# Editing a minibinder against a Burkholderiales nuclear transport factor 2 family protein

Target sequence: MALYLIPMLFSSLLFSSNFALAQTAKAEDVSSIEGIMKAYYEVVSGPANTPRDIARDLSLHHPKAQIFPLMHDKNGKPELLVFSIKEFHEWGKPVYDAGFYENEVKRTVTSFGQTFHVWSTYETRTTPNDPVVGRGINNIQLYFDGQRFWILSETWDSERPNNPMPK

Starting minibinder: PHFDYKFMLKASRKVLKSEADRITDLIVNSDLDDEEVREQIEKSLDNYEKTGETFKEAAEILLED

The predicted pose of the binder on its target:
Amino acid sequence: MALYLIPMLFSSLLFSSNFALAQTAKAEDVSSIEGIMKAYYEVVSGPANTPRDIARDLSLHHPKAQIFPLMHDKNGKPELLVFSIKEFHEWGKPVYDAGFYENEVKRTVTSFGQTFHVWSTYETRTTPNDPVVGRGINNIQLYFDGQRFWILSETWDSERPNNPMPK
Amino acid sequence: PHFDYKFMLKASRKVLKSEADRITDLIVNSDLDDEEVREQIEKSLDNYEKTGETFKEAAEILLED
């Protein structure tokens, strides 16, 4: 009697059911370090008031991946933030709405077995034809599961007074 | 991707200016009985408020000792 009151329709799952949520990654984005790094920069770049492709960005990342922006106050005191991919897009929305482009200028890849670390030097601009407005190095951890690459985590630091770009 | 607080301050300022202009134009120059116009104004007002929070936070962080 009361048992049918325990609804399978708690459906907690039914509604979540799914993975309607998950997007299949494009093979070219996830078959090589070159592919995933190209996609990585493409998904954050674009003109003002143009939505970024959040679904594509999610497809590059492990479902539990996190982004760790290393921010600094005016005195250089560090603060580490932690976001999911979706939270990062919400936090960064004003930047994307204003127009933002980030491109790679140098890459060093180290690996052992199926684990990879990419040290990717970037430049940022507000439009493709404007002067560079920022530089830094993305530290990106990945793994290869036997079929594709997955981004696990990202952090970076930037060119600042007392933190010049290495050459 | 690289976002520091100075960059966030400048970017959010640009968005705030753009939304203020859009809100002003819609209110001054559109038919305010039009439901679609009202929805556009509400969306822009919401974005203005949220972007203002980002601007304020960046400014406060940059002013902290």

All structures and effects on binding described here come from computation, not from experiment.

## Round 1

The edits are F3->Y and D4->W in the binder's N-terminal loop and V15->W in helix 1. The starting design has no reliable placement on the target, so the old residues have no assignable contacts. Predicted affinity decreases. The variant also fails to settle, leaving no structural explanation.

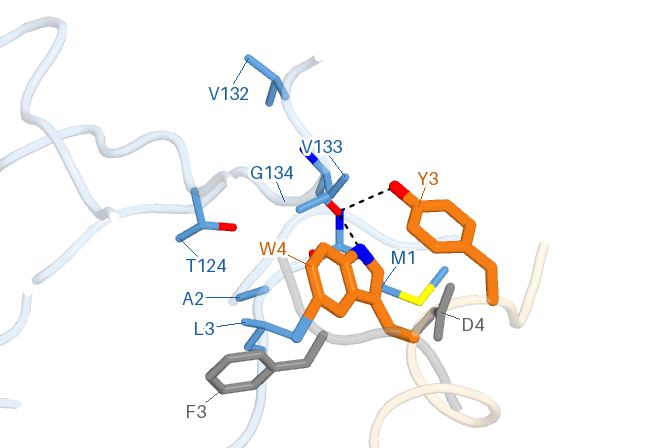
F3->Y and D4->W near target T124, V133 and G134, with the old binder laid onto the new pose, old side chains gray, new ones orange and target residues blue. In every panel, a dashed line is a polar contact in that particular model; a bond that most other predictions lack is treated as absent in the text.

## Round 2

P1->Y, F3->L, V15->Y and, in helix 2, T54->V replace residues with no known partners. The set is computed to be unfavorable. Placement remains uncertain, and no single edit can be blamed.

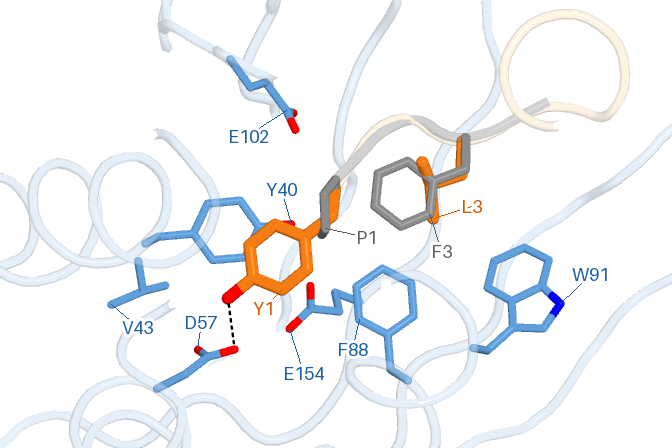
P1->Y and F3->L with target Y40, F88, W91 and E102.

## Round 3

V28->L enlarges a helix 1 side chain of the still unplaced starting design. Predicted affinity is essentially unchanged. No binding mode emerges, and the start remains the running best.

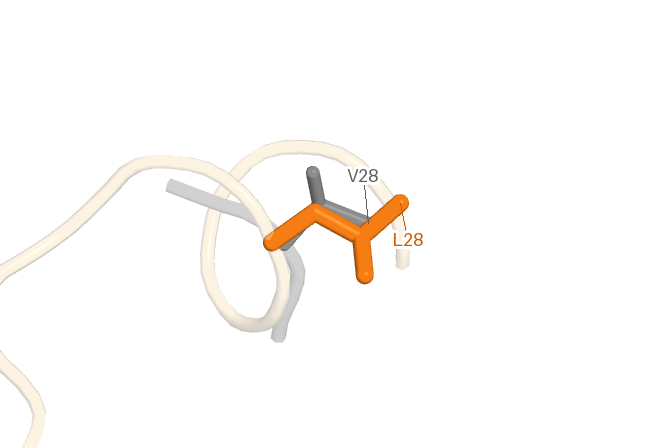
V28->L, with no target residue close enough to draw.

## Round 4

M8->A shortens a helix 1 residue and T54->P puts proline into helix 2, both at positions without established contacts. Predicted affinity decreases. The pose is still unresolved, though a mid-helix proline may disrupt the backbone.

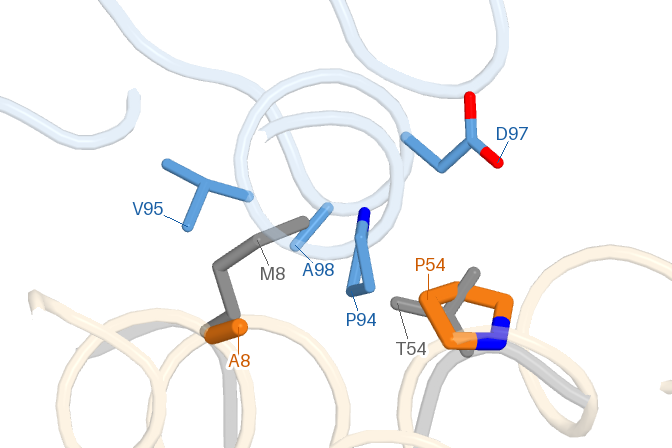
M8->A and T54->P with target P94, V95, D97 and A98, the old binder laid onto the new pose.

## Round 5

D4->T in the N-terminal loop and E35->P in helix 2 remove two acidic residues, neither with a known partner. Predicted affinity increases sharply, and the pair becomes the running best.

The binder now adopts a well-defined pose. T4 only grazes target M71 and S158, and P35 has no lasting contact. Losing negative charge or stiffening the beginning of helix 2 may help, but the two edits are not separated.

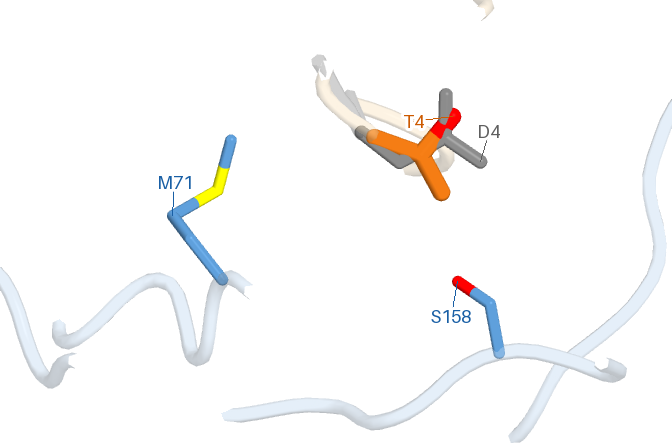
D4->T beside target M71 and S158.

## Round 6

This round combines F3->L, Y5->F, V15->I and D65->T. Binder F3 nestles among target F88, W91, G92, V95, Y96 and F100. In helix 1, Y5 rests against target M71 and H72 and hydrogen-bonds to E79, while V15 meets target P94, D97 and A98. The binder's terminal D65 forms a salt bridge with target K74.

The combination is computed to be strongly unfavorable. The defined pose disappears. An aromatic ring, a hydroxyl and a charge are all removed at once, and any of these losses could matter.

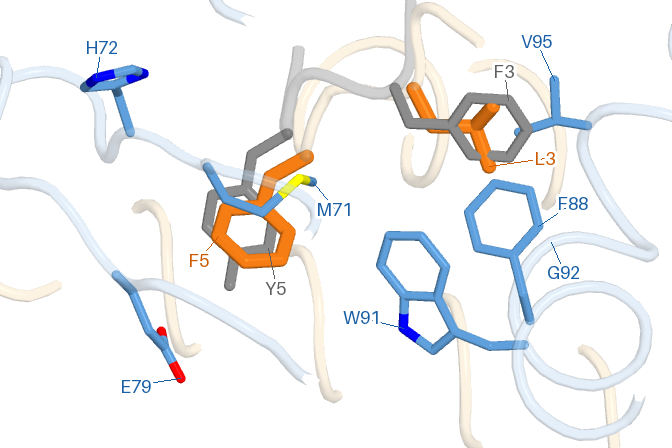
F3->L and Y5->F with target M71, H72, E79, F88, W91 and V95.

## Round 7

V28->L returns, now in a docked binder where V28 makes no persistent target contact. Predicted affinity holds level. Leucine does not engage the target either, and valine stays.

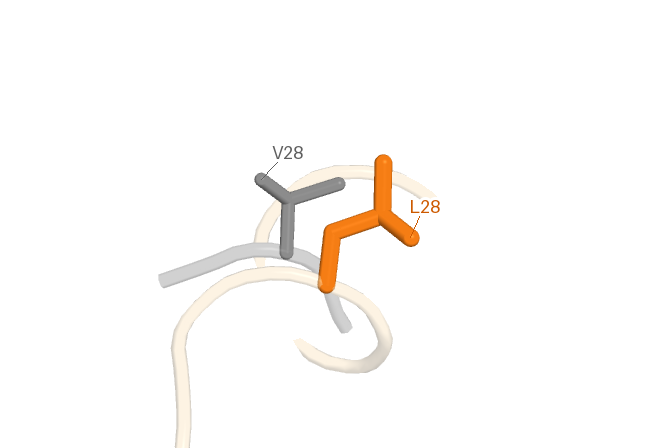
V28->L, with no target residue in drawing range.

## Round 8

H2->F alters the N-terminal loop. Binder H2 lies against target Y122, T124 and G134, hydrogen-bonds to S158 and makes a backbone hydrogen bond to E102. The edit is computed to be favorable and joins the running best.

F2 keeps the backbone bond and the same neighbors, adds target V133 and touches S158 without a hydrogen bond. A larger, nonpolar ring probably covers this strand surface well enough to outweigh the lost polar interaction.

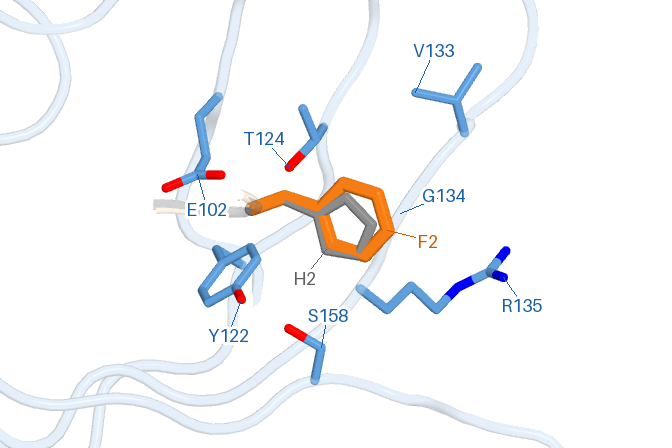
H2->F among target E102, Y122, T124, V133, G134 and S158.

## Round 9

F3->I replaces the ring surrounded by target F88, W91, G92, V95, Y96 and F100. Predicted affinity decreases steeply.

I3 retains only F88, W91 and V95. Elsewhere, binder M8 gains target V95 and binder F7 loses target T126. Hydrophobicity alone seems insufficient here: a short, branched side chain probably cannot fill this aromatic pocket as a flat ring does.

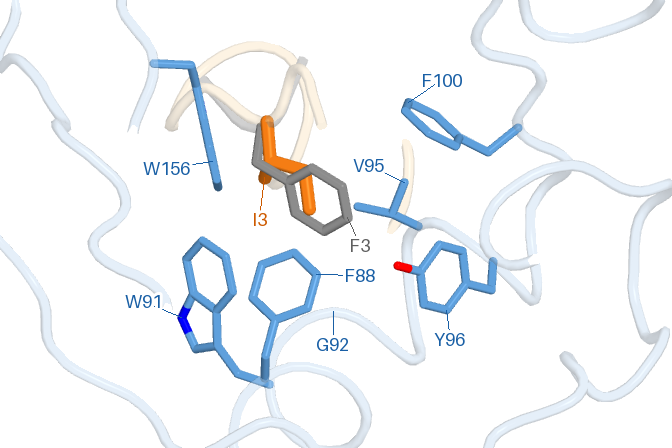
F3->I among target F88, W91, G92, V95, Y96 and F100.

## Round 10

L63->Y changes a residue at the end of helix 2 that just brushes target K74. The computed effect is neutral, and the edit is not kept. Y63 makes a backbone hydrogen bond to K74, an interaction that need not involve the new ring.

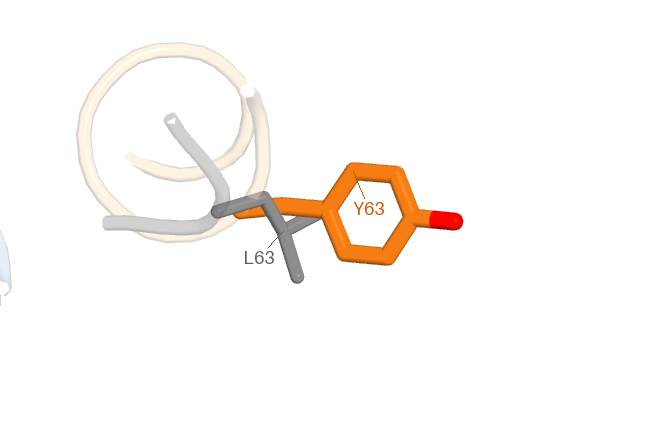
L63->Y, with no target residue near enough to show.

## Round 11

D21->N removes a charge from a helix 1 position that does not engage the target. Predicted affinity stays about the same. N21 likewise finds no partner, which probably explains the indifference, and D21 stays.

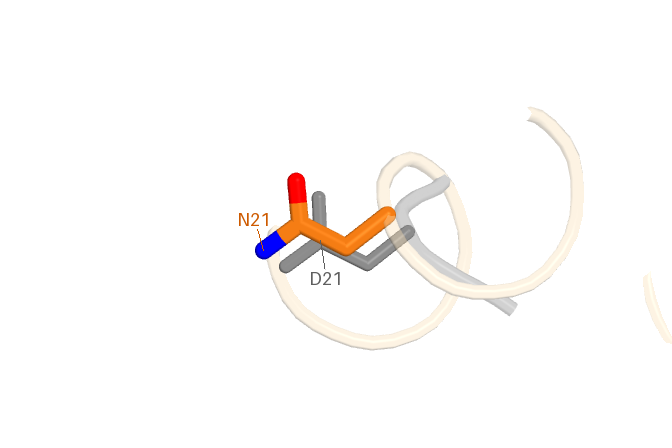
D21->N, with no target residue close enough to draw.

## Round 12

Y5->E is paired with I61->L in helix 2. Binder Y5 contacts target M71, H72 and E79, and binder I61 leans on target D73. The pair is computed to be highly unfavorable.

E5 touches target H72 and hydrogen-bonds to its backbone, but loses M71 and E79. L61 keeps D73 and adds M71. Binder F2 gains target F100 and binder M8 gains target V95, while binder E64 comes close to the like-charged target E79. Losing the tyrosine and bringing acids toward E79 is a plausible cause, though I61->L may contribute.

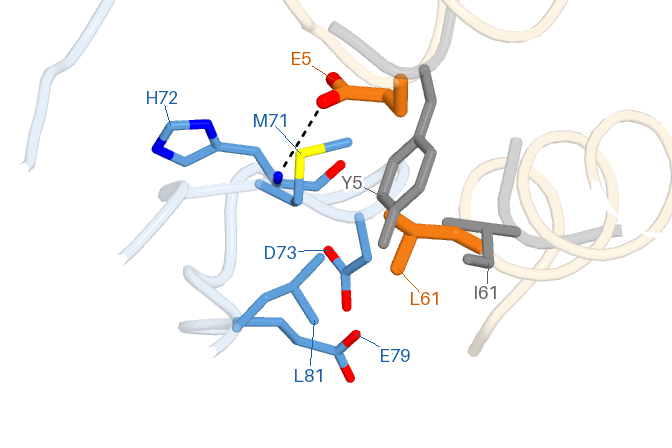
Y5->E and I61->L with target M71, H72, D73, E79 and L81.

## Round 13

R13->A in helix 1 accompanies F55->Y, E60->K and L63->Y in helix 2. Of the old residues, only L63 reaches the target, with a glancing touch on K74. Predicted affinity increases, and all four edits are carried forward.

Y63 also just skims K74 and the other three make no lasting contact, so the contacts do not explain the gain. L63->Y was neutral alone, which suggests that the other edits or their combination matter.

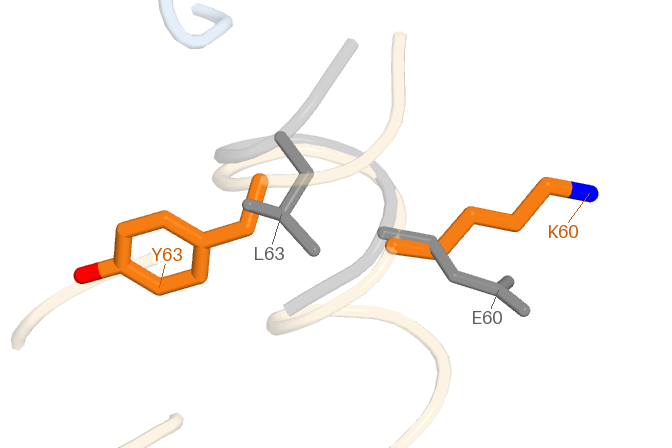
L63->Y and E60->K, with no target residue in drawing range.

## Round 14

The edits are A11->F and K14->L in helix 1 and L62->W in helix 2. Binder A11 sits against target V95, K14 lies along target A98 and hydrogen-bonds to its backbone, and L62 grazes target K74. A large decrease in predicted affinity follows.

The binder no longer docks reliably. Phenylalanine may be too bulky for the space beside V95, and leucine cannot supply the lysine's hydrogen bond, but neither effect is isolated.

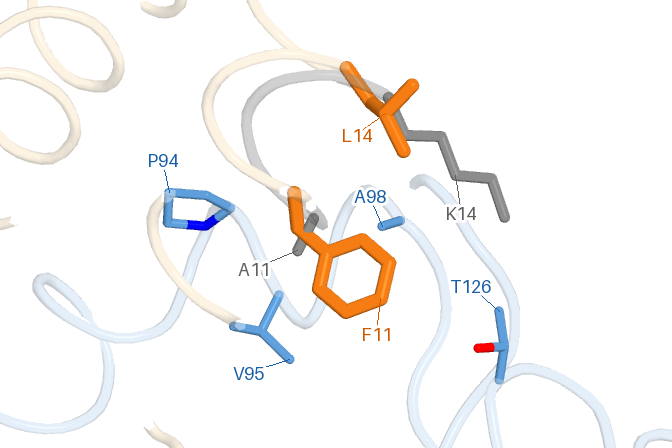
A11->F and K14->L with target P94, V95, A98 and T126.

## Round 15

Y5->H and T54->V are made together. Binder Y5 spans target M71, H72 and E79, and binder T54 touches target P94. Predicted affinity decreases substantially.

V54 preserves the P94 contact, but H5 keeps only M71. Binder F7 loses target V133, while binder M8 gains target V95. Histidine is probably too short to reproduce the tyrosine's bond to E79, making it the likelier cause, although V54 is not cleared.

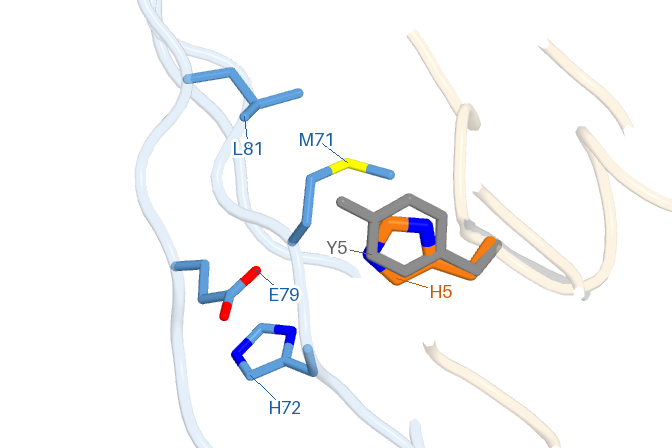
Y5->H with target M71, H72, E79 and L81.

## Round 16

K6->E in helix 1 comes with L45->Q and A58->L in helix 2. None of the old residues holds a contact with the target. The trio is computed to be favorable and becomes the running best.

The new side chains do not engage the target either, but binder N47 gains a hydrogen bond to target D97 and binder M8 meets target V95. The helices may be seated a little differently. The M8 contact also appears in unfavorable variants, so it is unlikely to account for the gain alone.

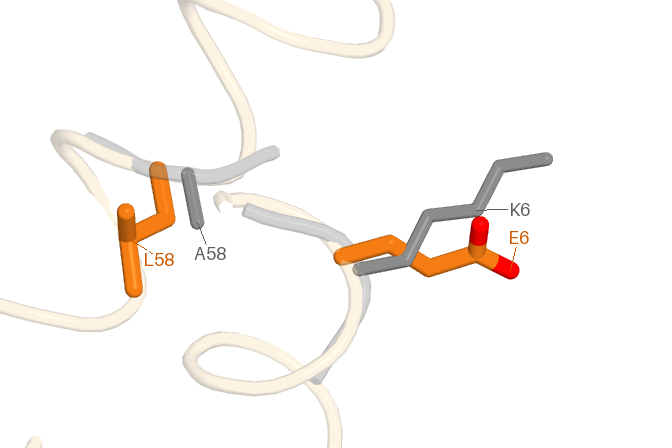
K6->E and A58->L, with no target residue near enough to show.

## Round 17

E64->A trims a C-terminal loop residue whose backbone hydrogen-bonds to target K74. There is no appreciable change in predicted affinity, and E64 is retained. A64 makes the same bond, suggesting that the side chain is dispensable.

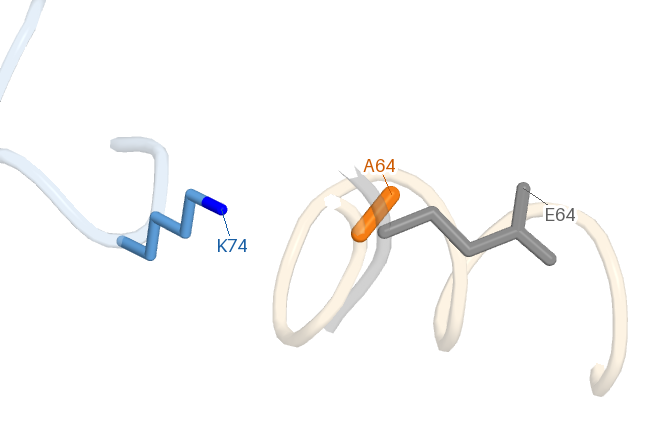
E64->A beside target K74.

## Round 18

Y5->K, F7->I, K14->R and T54->N alter positions on both helices. Binder Y5 engages target M71, H72 and E79, and binder F7 covers target V95, F100 and V133. Binder K14 and T54 meet target A98 and P94, respectively. Together the edits are computed to be strongly unfavorable.

No dependable pose remains. Removing two interface rings is a likely reason, though the individual effects are unknown.

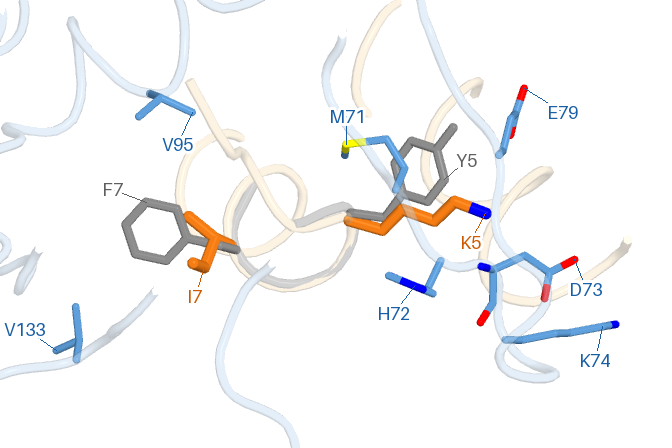
Y5->K and F7->I with target M71, H72, E79, V95 and V133, the variant laid onto the earlier design's pose.

## The final design

The overall best is the round 16 design, with a confidently modelled interface and far higher predicted affinity than the start. It carries H2->F, D4->T, K6->E, R13->A, E35->P, L45->Q, F55->Y, A58->L, E60->K and L63->Y.

Final sequence: PFFTYEFMLKASAKVLKSEADRITDLIVNSDLDDPEVREQIEKSQDNYEKTGETYKELAKILYED

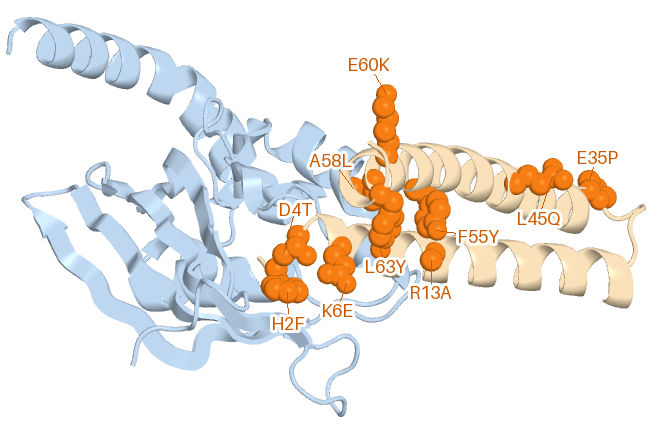
The final complex, with the target pale blue, the binder pale orange and side chains that differ from the start as orange spheres.

## What this target wants

The predictions favor a ring-rich binder N-terminus. P1 meets target F88, F100 and W156, F2 covers the strand surface around target Y122, T124 and G134, and F3 fills the pocket lined by target F88, W91, Y96 and F100. Single edits support phenylalanine over histidine at position 2 and over isoleucine at position 3. Position 5 appears to need tyrosine, whose ring lies against target M71 and H72 while its hydroxyl can reach E79. Every replacement there is unfavorable in the models, though always alongside other edits.

Along target residues 91 to 98, the favored design presents nonpolar F7, M8 and V15, a small A11, and T51 and T54 against target P94. Hydrogen bonds run from binder K14 to the target A98 backbone and from binder N47 to target K93 and D97. T4 and P35 are worth keeping together, since the defined pose arrives with them.

The predictions argue against giving up the rings at positions 3 and 5 and, more tentatively, against bulk at 11 or loss of F7 or K14. The substitutions tried at 21, 28 and 64 make little computed difference.